An arginine near the end of a helix stands out in this site on the microcin J25-processing protein McjB C-terminal domain-containing protein from Sphingomonas. The binder, an antibody Fv, surrounds it with acidic and aromatic side chains.

Target sequence: MPFRTLCLQQAIAARTMLARRGINSVLHLGVRDPTDTALETHAWLDVGGLNVTGYPIDPALIEVGHFV

Starting design: VH: QVQLQESGPGLVKPSQTLSLTCSFSGFSLSTRAIGVGWIRQPSGKGLEWLAYIGYGDYTEYNPSLKSRLTISKDTSKNQVSLKITSVTAADTAVYFCARDYLLIYDYWGQGTLVTVSS VL: DIQMTQSTSSLSASVGDRVTITCRASQRVDNFLAWYQQKPGKAVKLLIYYASNLQSGVPSRFSGSGSGTDYTLTISSLQQEDFATYFCQQSHSDLTTFGQGTKLEIK

Co-folded model of the target and the binder:
Amino acid sequence: MPFRTLCLQQAIAARTMLARRGINSVLHLGVRDPTDTALETHAWLDVGGLNVTGYPIDPALIEVGHFV
Amino acid sequence: QVQLQESGPGLVKPSQTLSLTCSFSGFSLSTRAIGVGWIRQPSGKGLEWLAYIGYGDYTEYNPSLKSRLTISKDTSKNQVSLKITSVTAADTAVYFCARDYLLIYDYWGQGTLVTVSS
Amino acid sequence: DIQMTQSTSSLSASVGDRVTITCRASQRVDNFLAWYQQKPGKAVKLLIYYASNLQSGVPSRFSGSGSGTDYTLTISSLQQEDFATYFCQQSHSDLTTFGQGTKLEIK
């Protein structure tokens, strides 16, 4: 699972569609072990804690940022 | 406890305006994550999306039908209305309203048949 | 416009069978795909949302998979109550569209 470009595209698309409807969402970014030679990333989206895209989340991921 | 129910005229003559009402309970259109859509199904055919209305008067329409459609809401009465002008036999269908929750139609009404006939 | 194609309009199966129903989108839909069950005289029922998430109250024998343009609904062991018509639906674009349906009939 070296690249999760589909998960970022999916989260951005959902966020855009929800924003047109006036629905605020939180976009999360996470990484797996940065000491691995292949940096693995993941993106997920929620609305008030409700899961929209990118779930379930691998518990080994470290959230490195989020956008409100 | 989320429930939706469609009501309509049953029979409409060609060229008239078809008016439909969706009455619902267990949720409110004052909630940002929630809207109501209309979907229809002609006999023996697939589902065709018609329109959506949500928070803050945001609306979406099926572009092939947009010139004939008007969706509106009364948030205090928990109702959504759809009007279709200049109906023809092609508008004969079962009409459903459904709750759109975060881009998903999670609860549907049972549908109401509308027949366009002289 | 994104067209959703269910290549099989009717499928016959027996109780206990594993059944798969396919849905293909004319463009990528990024897992904004839902599966619905329709029975005569009953409200349409949501089964699967965002391609693979099971709706609350839906039996675990139902599952969804796929990505990009190709999606499947699987019933792992068919029950008598599962004979119905199944529709896929994309919500990726401003125009929501449905597949034409796959009718699952008793063999």
């Amino acid at each position: 699972m070296p690249f999760r470009t589909l998960c970022l595209q999916q989260a951005i698309a959902a966020r855009t569609m929800l924003a047109r409807r006036g629905i605020n969402s939180v976009l999360h970014l996470g990484v797996r072990d940065p000491t691995d030679t292949a940096l693995e990333t993941h993106a997920w989206l929620d609305v008030g804690g409700l899961n929209v895209t990118g779930y379930p989340i691998d518990p080994a991921l470290i959230e490195v940022g989020h956008f409100v | 406890q989320v429930q939706l129910q469609e009501s309509g005229p049953g029979l409409v003559k060609p060229s008239q305006t078809l008016s439909l009402t969706c009455s619902f309970s267990g949720f409110s259109l004052s909630t940002r994550a929630i809207g109501v859509g209309w979907i229809r199904q002609p006999s023996g055919k697939g589902l065709e999306w018609l329109a959506y209305i949500g928070y803050g008067d945001y609306t979406e329409y099926n572009p092939s039908l947009k010139s004939r459609l008007t969706i509106s809401k009364d948030t205090s009465k928990n109702q959504v209305s759809l009007k279709i002008t200049s109906v023809t036999a092609a508008d004969t269908a079962v009409y459903f309203c459904a709750r759109d929750y975060l881009l998903i139609y999670d609860y549907w009404g049972q549908g109401t048949l509308v027949t366009v006939s002289s | 416009d994104i067209q959703m194609t269910q290549s099989t309009s009717s499928l016959s199966a027996s109780v206990g069978d594993r059944v798969t129903i396919t849905c293909r989108a004319s463009q990528r839909v990024d897992n904004f795909l839902a599966w619905y069950q329709q029975k005569p005289g009953k409200a349409v029922k949501l089964l699967i949302y965002y391609a693979s998430n099971l709706q609350s109250g839906v039996p675990s024998r139902f599952s969804g998979s796929g990505s990009g343009t190709d999606y499947t609904l699987t019933i792992s062991s068919l029950q008598q109550e599962d004979f119905a018509t199944y529709f896929c639906q994309q919500s990726h674009s401003d125009l929501t569209t449905f597949g034409q349906g796959t009718k699952l009939e008793i063999k």

All structures are computed, and binding changes reflect how a prediction model rates each variant's interface, not measurements. H: and L: mark the binder's heavy and light chains, target residues have no prefix, and numbering is sequential along each chain.

The arginine, Arg21, initially forms salt bridges with H:Glu60 and H:Asp100 and lies against H:Tyr52 and H:Tyr58. Each trial mutates the template, the best design so far.

## Trial 1: L:His92

What does L:His92→Tyr do in CDR-L3?

Result: Predicted binding is about the same, so the template stays. Histidine grazes Ala13 and Met17, while tyrosine rests more fully on Ala13 without apparent benefit.

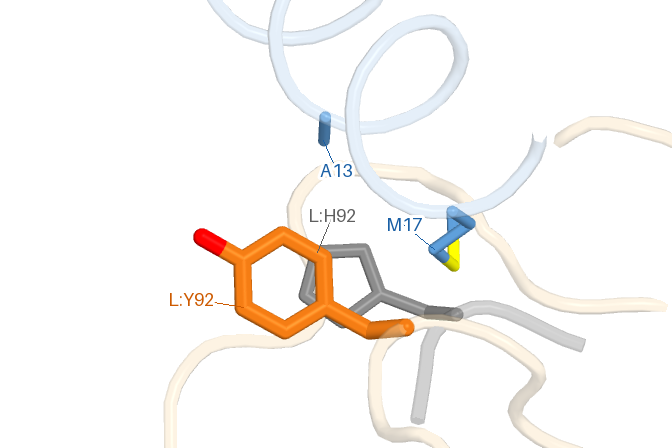
L:His92→Tyr beside Ala13 and Met17, with the old side chain gray, the new one orange and target residues blue. In every panel, a dashed line is a polar contact in that particular model; only those that persist from model to model count as bonds in the text.

## Trial 2: H:Leu103 and L:Asp94

How does H:Leu103→Arg in CDR-H3 fare with L:Asp94→Trp in CDR-L3?

Result: The pair ranks lower and is dropped. In the template, the leucine lies against Met17, Leu18 and Arg21, and the aspartate forms a salt bridge with Arg20. The variant cannot be placed reliably, but burying a positive charge or removing the bridge could each be costly.

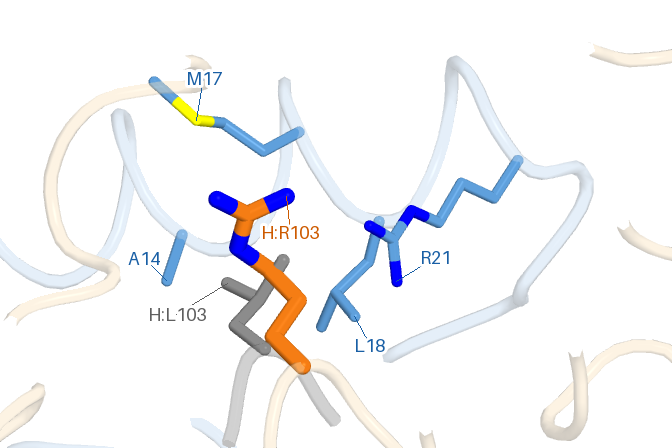
H:Leu103→Arg with Ala14, Met17, Leu18 and Arg21.

## Trial 3: L:Asn31

What follows from L:Asn31→Ala in CDR-L1?

Result: Predicted affinity hardly moves, and asparagine stays. Both residues only brush Gln10, suggesting that the amide contributes little here.

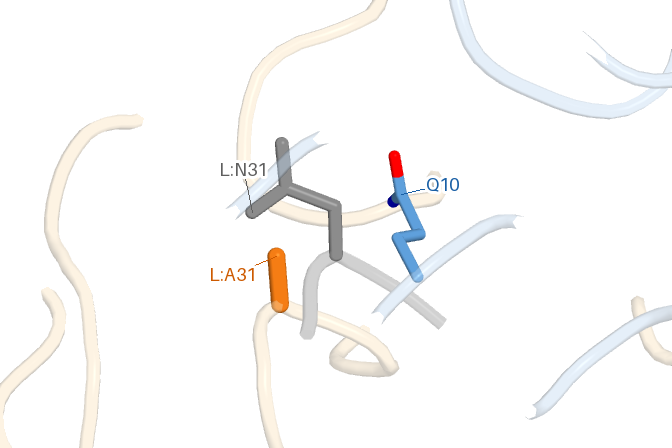
L:Asn31→Ala next to Gln10.

## Trial 4: L:Tyr50

What happens when L:Tyr50→Thr removes a ring from CDR-L2?

Result: The variant ranks about level and is not kept. Tyrosine's contact with Val52 disappears, as does the hydrogen bond from the L:Asp30 backbone to Gln10. H:Leu102 now reaches Val52, which may compensate.

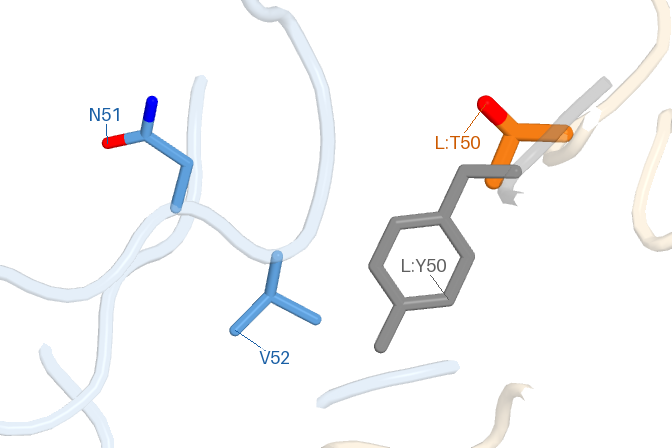
L:Tyr50→Thr near Asn51 and Val52.

## Trial 5: L:Phe32

How does CDR-L1 respond to L:Phe32→Leu?

Result: Predicted binding is stronger, and this becomes the template. Phenylalanine spreads across Gln10, Ala13, Ala14, Met17 and Thr53, whereas leucine sits on just Ala13 and Ala14. L:Asp30 loses its backbone hydrogen bond to Gln10 but settles against Ala13, and L:Asn31 against Gln10. The smaller side chain may let the loop fit the helix better.

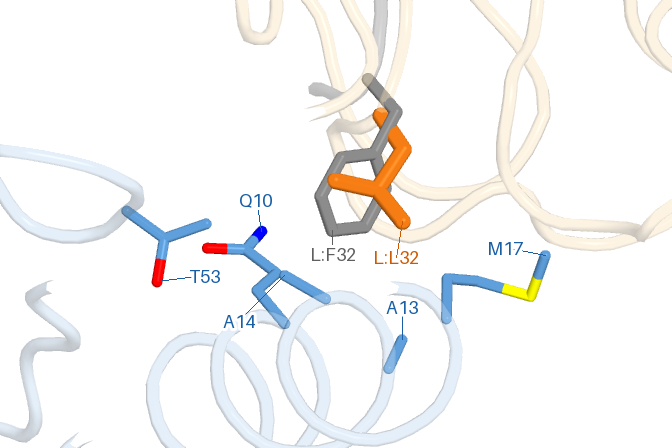
L:Phe32→Leu among Gln10, Ala13, Ala14, Met17 and Thr53.

## Trial 6: L:Leu32

What if L:Leu32→Gly shrinks this position further?

Result: Predicted affinity decreases sharply, so leucine stays. No dependable pose emerges, but glycine has no side chain to cover Ala13 and Ala14, and it may also loosen the loop.

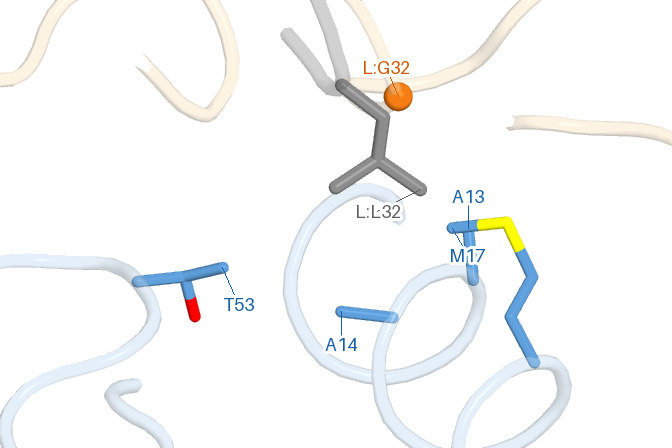
L:Leu32→Gly facing Ala13, Ala14, Met17 and Thr53.

## Trial 7: H:Ala33 and L:Leu32

What comes of combining H:Ala33→Leu in CDR-H1 with L:Leu32→Ser?

Result: The combination ranks far lower and is discarded. Its pose is uncertain. Small, polar serine may cover Ala13 and Ala14 poorly, while leucine could crowd Ile23 and Leu50, which H:Ala33 only skims. The effects cannot be separated.

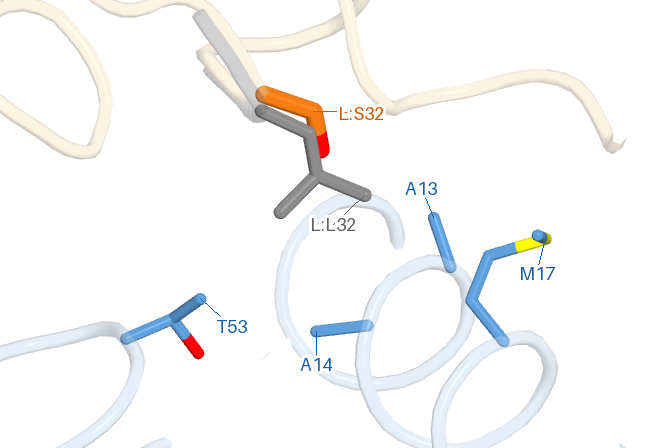
L:Leu32→Ser, laid onto the earlier design's pose, with Ala13, Ala14, Met17 and Thr53.

## Trial 8: L:Asp30

Does L:Asp30→His, removing a negative charge from CDR-L1, make a difference?

Result: Expected affinity is essentially unchanged, and aspartate remains. Either residue lies against Gln9 and Ala13, so this contact seems not to depend on charge.

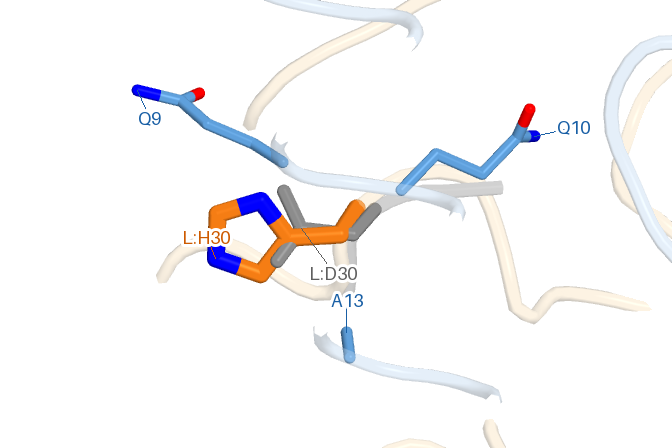
L:Asp30→His alongside Gln9, Gln10 and Ala13.

## Trial 9: L:Leu32

How does L:Leu32→Asp, similar in shape but charged, compare?

Result: It is predicted to impair binding severely and is rejected. No trustworthy pose is available, but a carboxylate over Ala13 and Ala14 would probably shed water without gaining a charged partner.

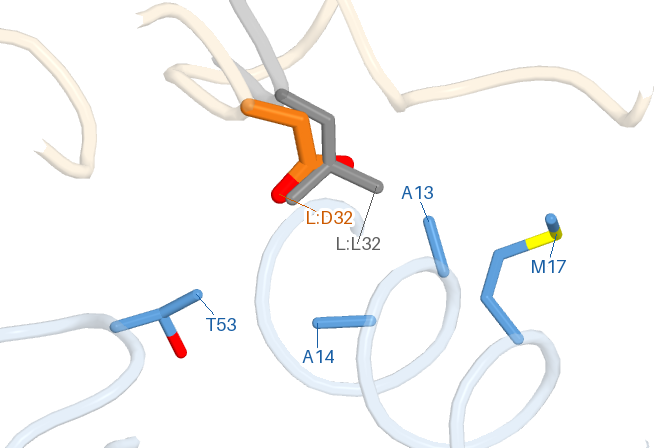
L:Leu32→Asp opposite Ala13, Ala14, Met17 and Thr53.

## Trial 10: H:Leu102 and L:Leu32

What do H:Leu102→Phe in CDR-H3 and the reversion L:Leu32→Phe do together?

Result: Predicted binding is weaker, and both leucines stay. In the template, H:Leu102 meets the strand residues Val47 and Leu50, and L:Leu32 meets the helix. Either ring might fit less well, though the variant's placement is too uncertain to tell.

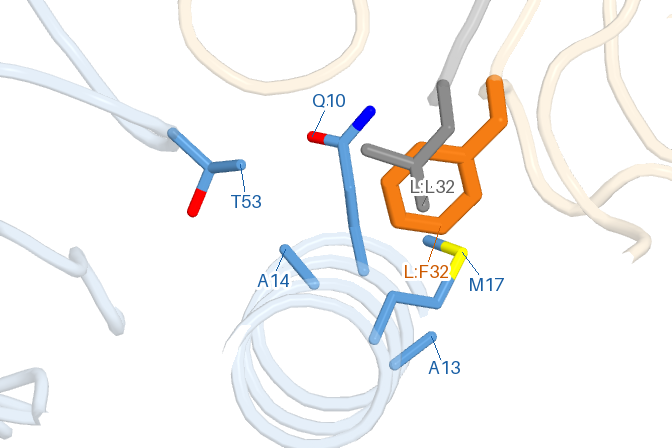
L:Leu32→Phe with Gln10, Ala13, Ala14, Met17 and Thr53.

## Trial 11: H:Arg32 and L:Val29

What about two conservative mutations, H:Arg32→Lys in CDR-H1 and L:Val29→Ile in CDR-L1?

Result: Together they are expected to enhance affinity, and both enter the template. Arginine's hydrogen bond to the Gly22 backbone gives way to lysine's glancing contact with Gly22 and Ile23. Neither L:Val29 nor L:Ile29 steadily touches the target. Elsewhere, the L:Asn31 backbone gains a hydrogen bond to Gln10, and H:Leu103 loses contact with Arg21. Isoleucine may adjust its loop, but neither mutation can be credited alone.

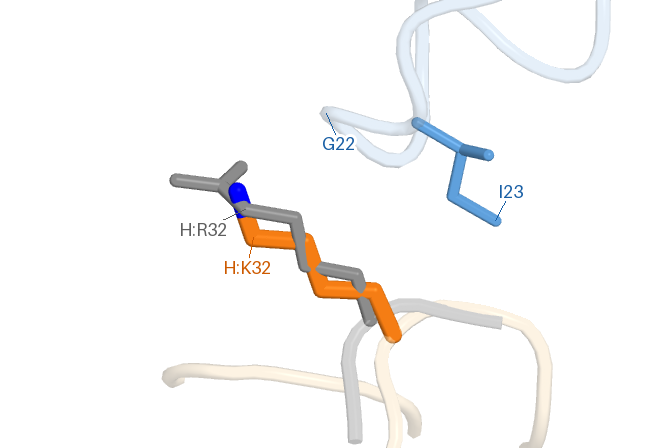
H:Arg32→Lys near Gly22 and Ile23.

## Trial 12: H:Leu103 and L:Ser91

Where does H:Leu103→Phe lead when joined by L:Ser91→Ala in CDR-L3?

Result: Predicted affinity decreases greatly, and neither is kept. Phenylalanine retains Met17 and Leu18 but trades Ala14 for Arg21, while L:Ala91, like serine, scarcely meets Met17. L:Asp30 shifts from Gln9 and Ala13 to Gln10, and the L:Asn31 backbone bond breaks. The ring may displace the light chain, although serine's loss could also matter.

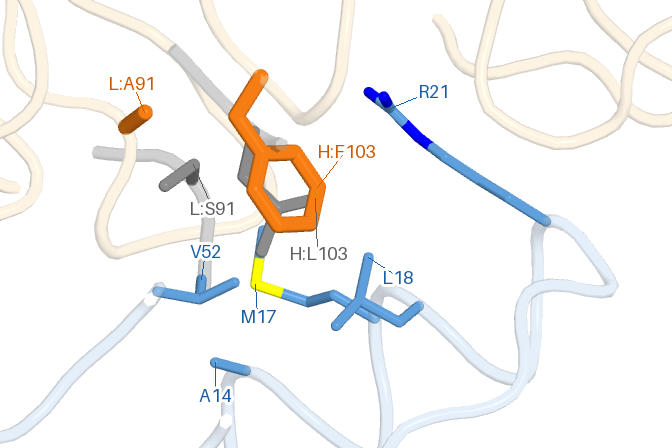
H:Leu103→Phe and L:Ser91→Ala with Ala14, Met17, Leu18, Arg21 and Val52.

## Trial 13: H:Leu102

How does H:Leu102→Phe behave alone?

Result: It is expected to reduce affinity, so leucine remains. The ring keeps leucine's contacts with Leu18, Val47 and Leu50 and adds Val52, while L:Ser67 reaches Leu6. However, H:Tyr101 comes off Leu50, suggesting that the bulk disturbs a neighbour.

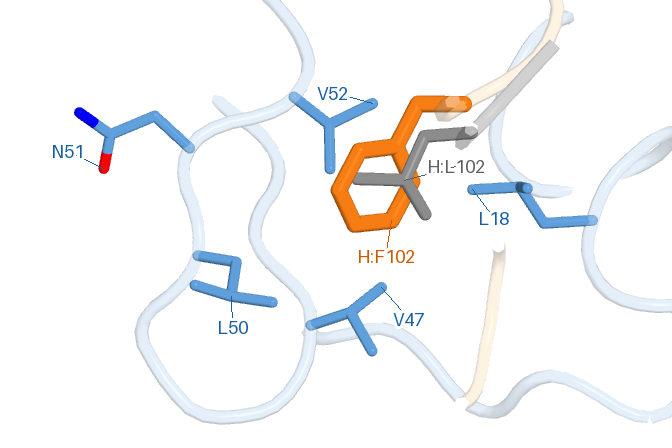
H:Leu102→Phe among Leu18, Val47, Leu50 and Val52.

## Trial 14: L:Asn31

What is the effect of adding a charge with L:Asn31→Glu?

Result: Predicted affinity increases, and glutamate joins the template. Both residues lean on Gln10 and hydrogen-bond to it through their backbone, so the contacts do not explain the gain.

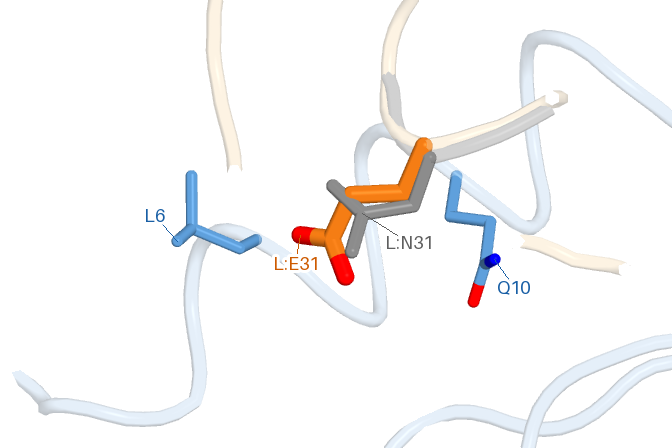
L:Asn31→Glu beside Leu6 and Gln10.

## Trial 15: L:Leu32

How does the current template take L:Leu32→Phe by itself?

Result: The reversion ranks lower and is set aside. Phenylalanine touches Gln10 and Met17 as well as the alanines, but L:Asp30 leaves Ala13, and L:Glu31 loses its packing and hydrogen bond with Gln10. As in trial 5, the ring seems to make contacts at its neighbours' expense.

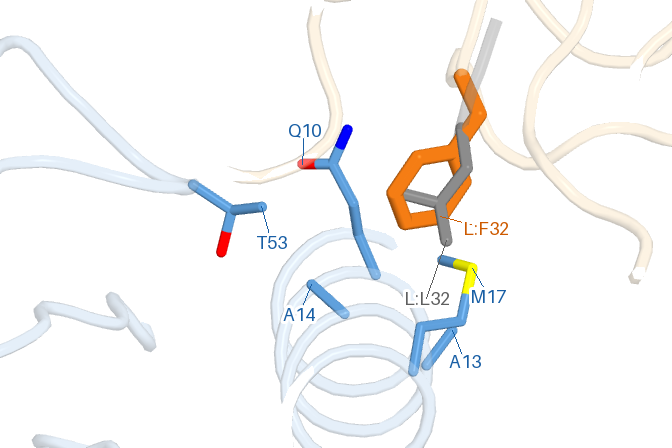
L:Leu32→Phe amid Gln10, Ala13, Ala14, Met17 and Thr53.

## Trial 16: L:Asp30

What does trimming a side chain with L:Asp30→Ala do?

Result: Predicted binding holds about steady, and the template is unchanged. Aspartate's packing against Gln9 and Ala13 fades to a light touch, so that packing appears dispensable.

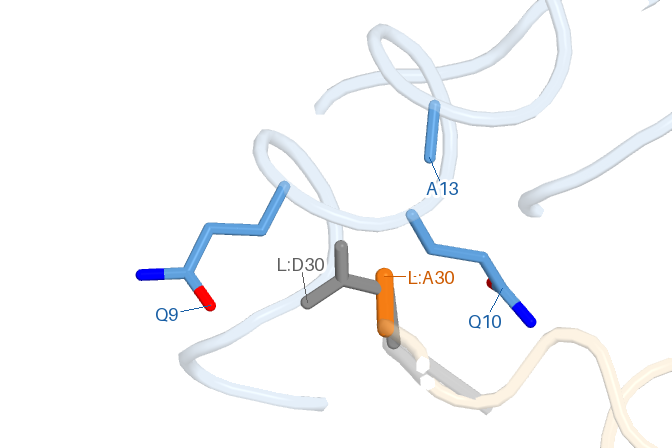
L:Asp30→Ala near Gln9, Gln10 and Ala13.

## Trial 17: H:Leu103 and L:Glu31

How do H:Leu103→Ile and L:Glu31→Ile fare together?

Result: Predicted binding is much weaker, and the pair is dropped. Where leucine spans Ala14, Met17, Leu18 and Arg21, H:Ile103 holds only Met17. L:Ile31 still touches Gln10, but the backbone hydrogen bond is gone. Hydrogen bonds from the L:Tyr50 backbone to Gln10 and from L:Asn53 to the Tyr55 backbone also vanish. Isoleucine branches close to the main chain, which could spoil the fit at either position.

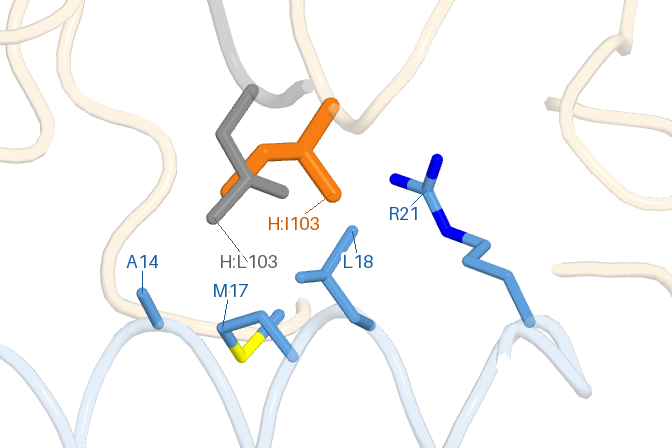
H:Leu103→Ile with Ala14, Met17, Leu18 and Arg21.

## What the target wants

The best design comes from trial 14 and carries H:Arg32→Lys, L:Val29→Ile, L:Asn31→Glu and L:Phe32→Leu. It ranks far higher than the start, and its interface is predicted with moderate confidence.

Final design: VH: QVQLQESGPGLVKPSQTLSLTCSFSGFSLSTKAIGVGWIRQPSGKGLEWLAYIGYGDYTEYNPSLKSRLTISKDTSKNQVSLKITSVTAADTAVYFCARDYLLIYDYWGQGTLVTVSS VL: DIQMTQSTSSLSASVGDRVTITCRASQRIDELLAWYQQKPGKAVKLLIYYASNLQSGVPSRFSGSGSGTDYTLTISSLQQEDFATYFCQQSHSDLTTFGQGTKLEIK

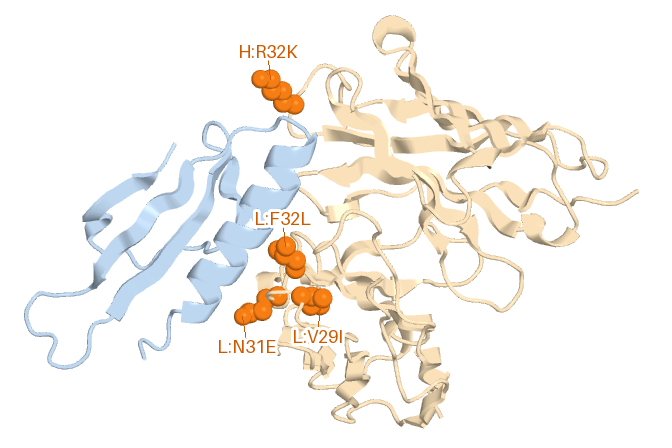
The final complex, with the target pale blue, the binder pale orange and the mutated side chains as orange spheres.

The predictions favor medium-sized hydrophobic side chains at the centre: L:Leu32 over Ala13 and Ala14, H:Leu102 against Leu18, Val47 and Val52, and H:Leu103 around Met17 and Leu18. The case for H:Leu103 is less direct, since it changes only alongside other mutations.

Around this core, the predictions favor L:Glu31 beside Gln10, and H:Lys32 with L:Ile29 as a pair. The modelled interface also keeps H:Asp100 and tyrosines at Arg21, and L:Asp94 at Arg20, though no trial isolates their contributions. L:Asp30, L:Tyr50 and L:His92 tolerate the replacements tried, without gain.

The predictions disfavor glycine or aspartate in place of L:Leu32, and phenylalanine in place of L:Leu32 or H:Leu102. At these positions they prefer a leucine that leaves its neighbours seated to a ring that touches more of the target.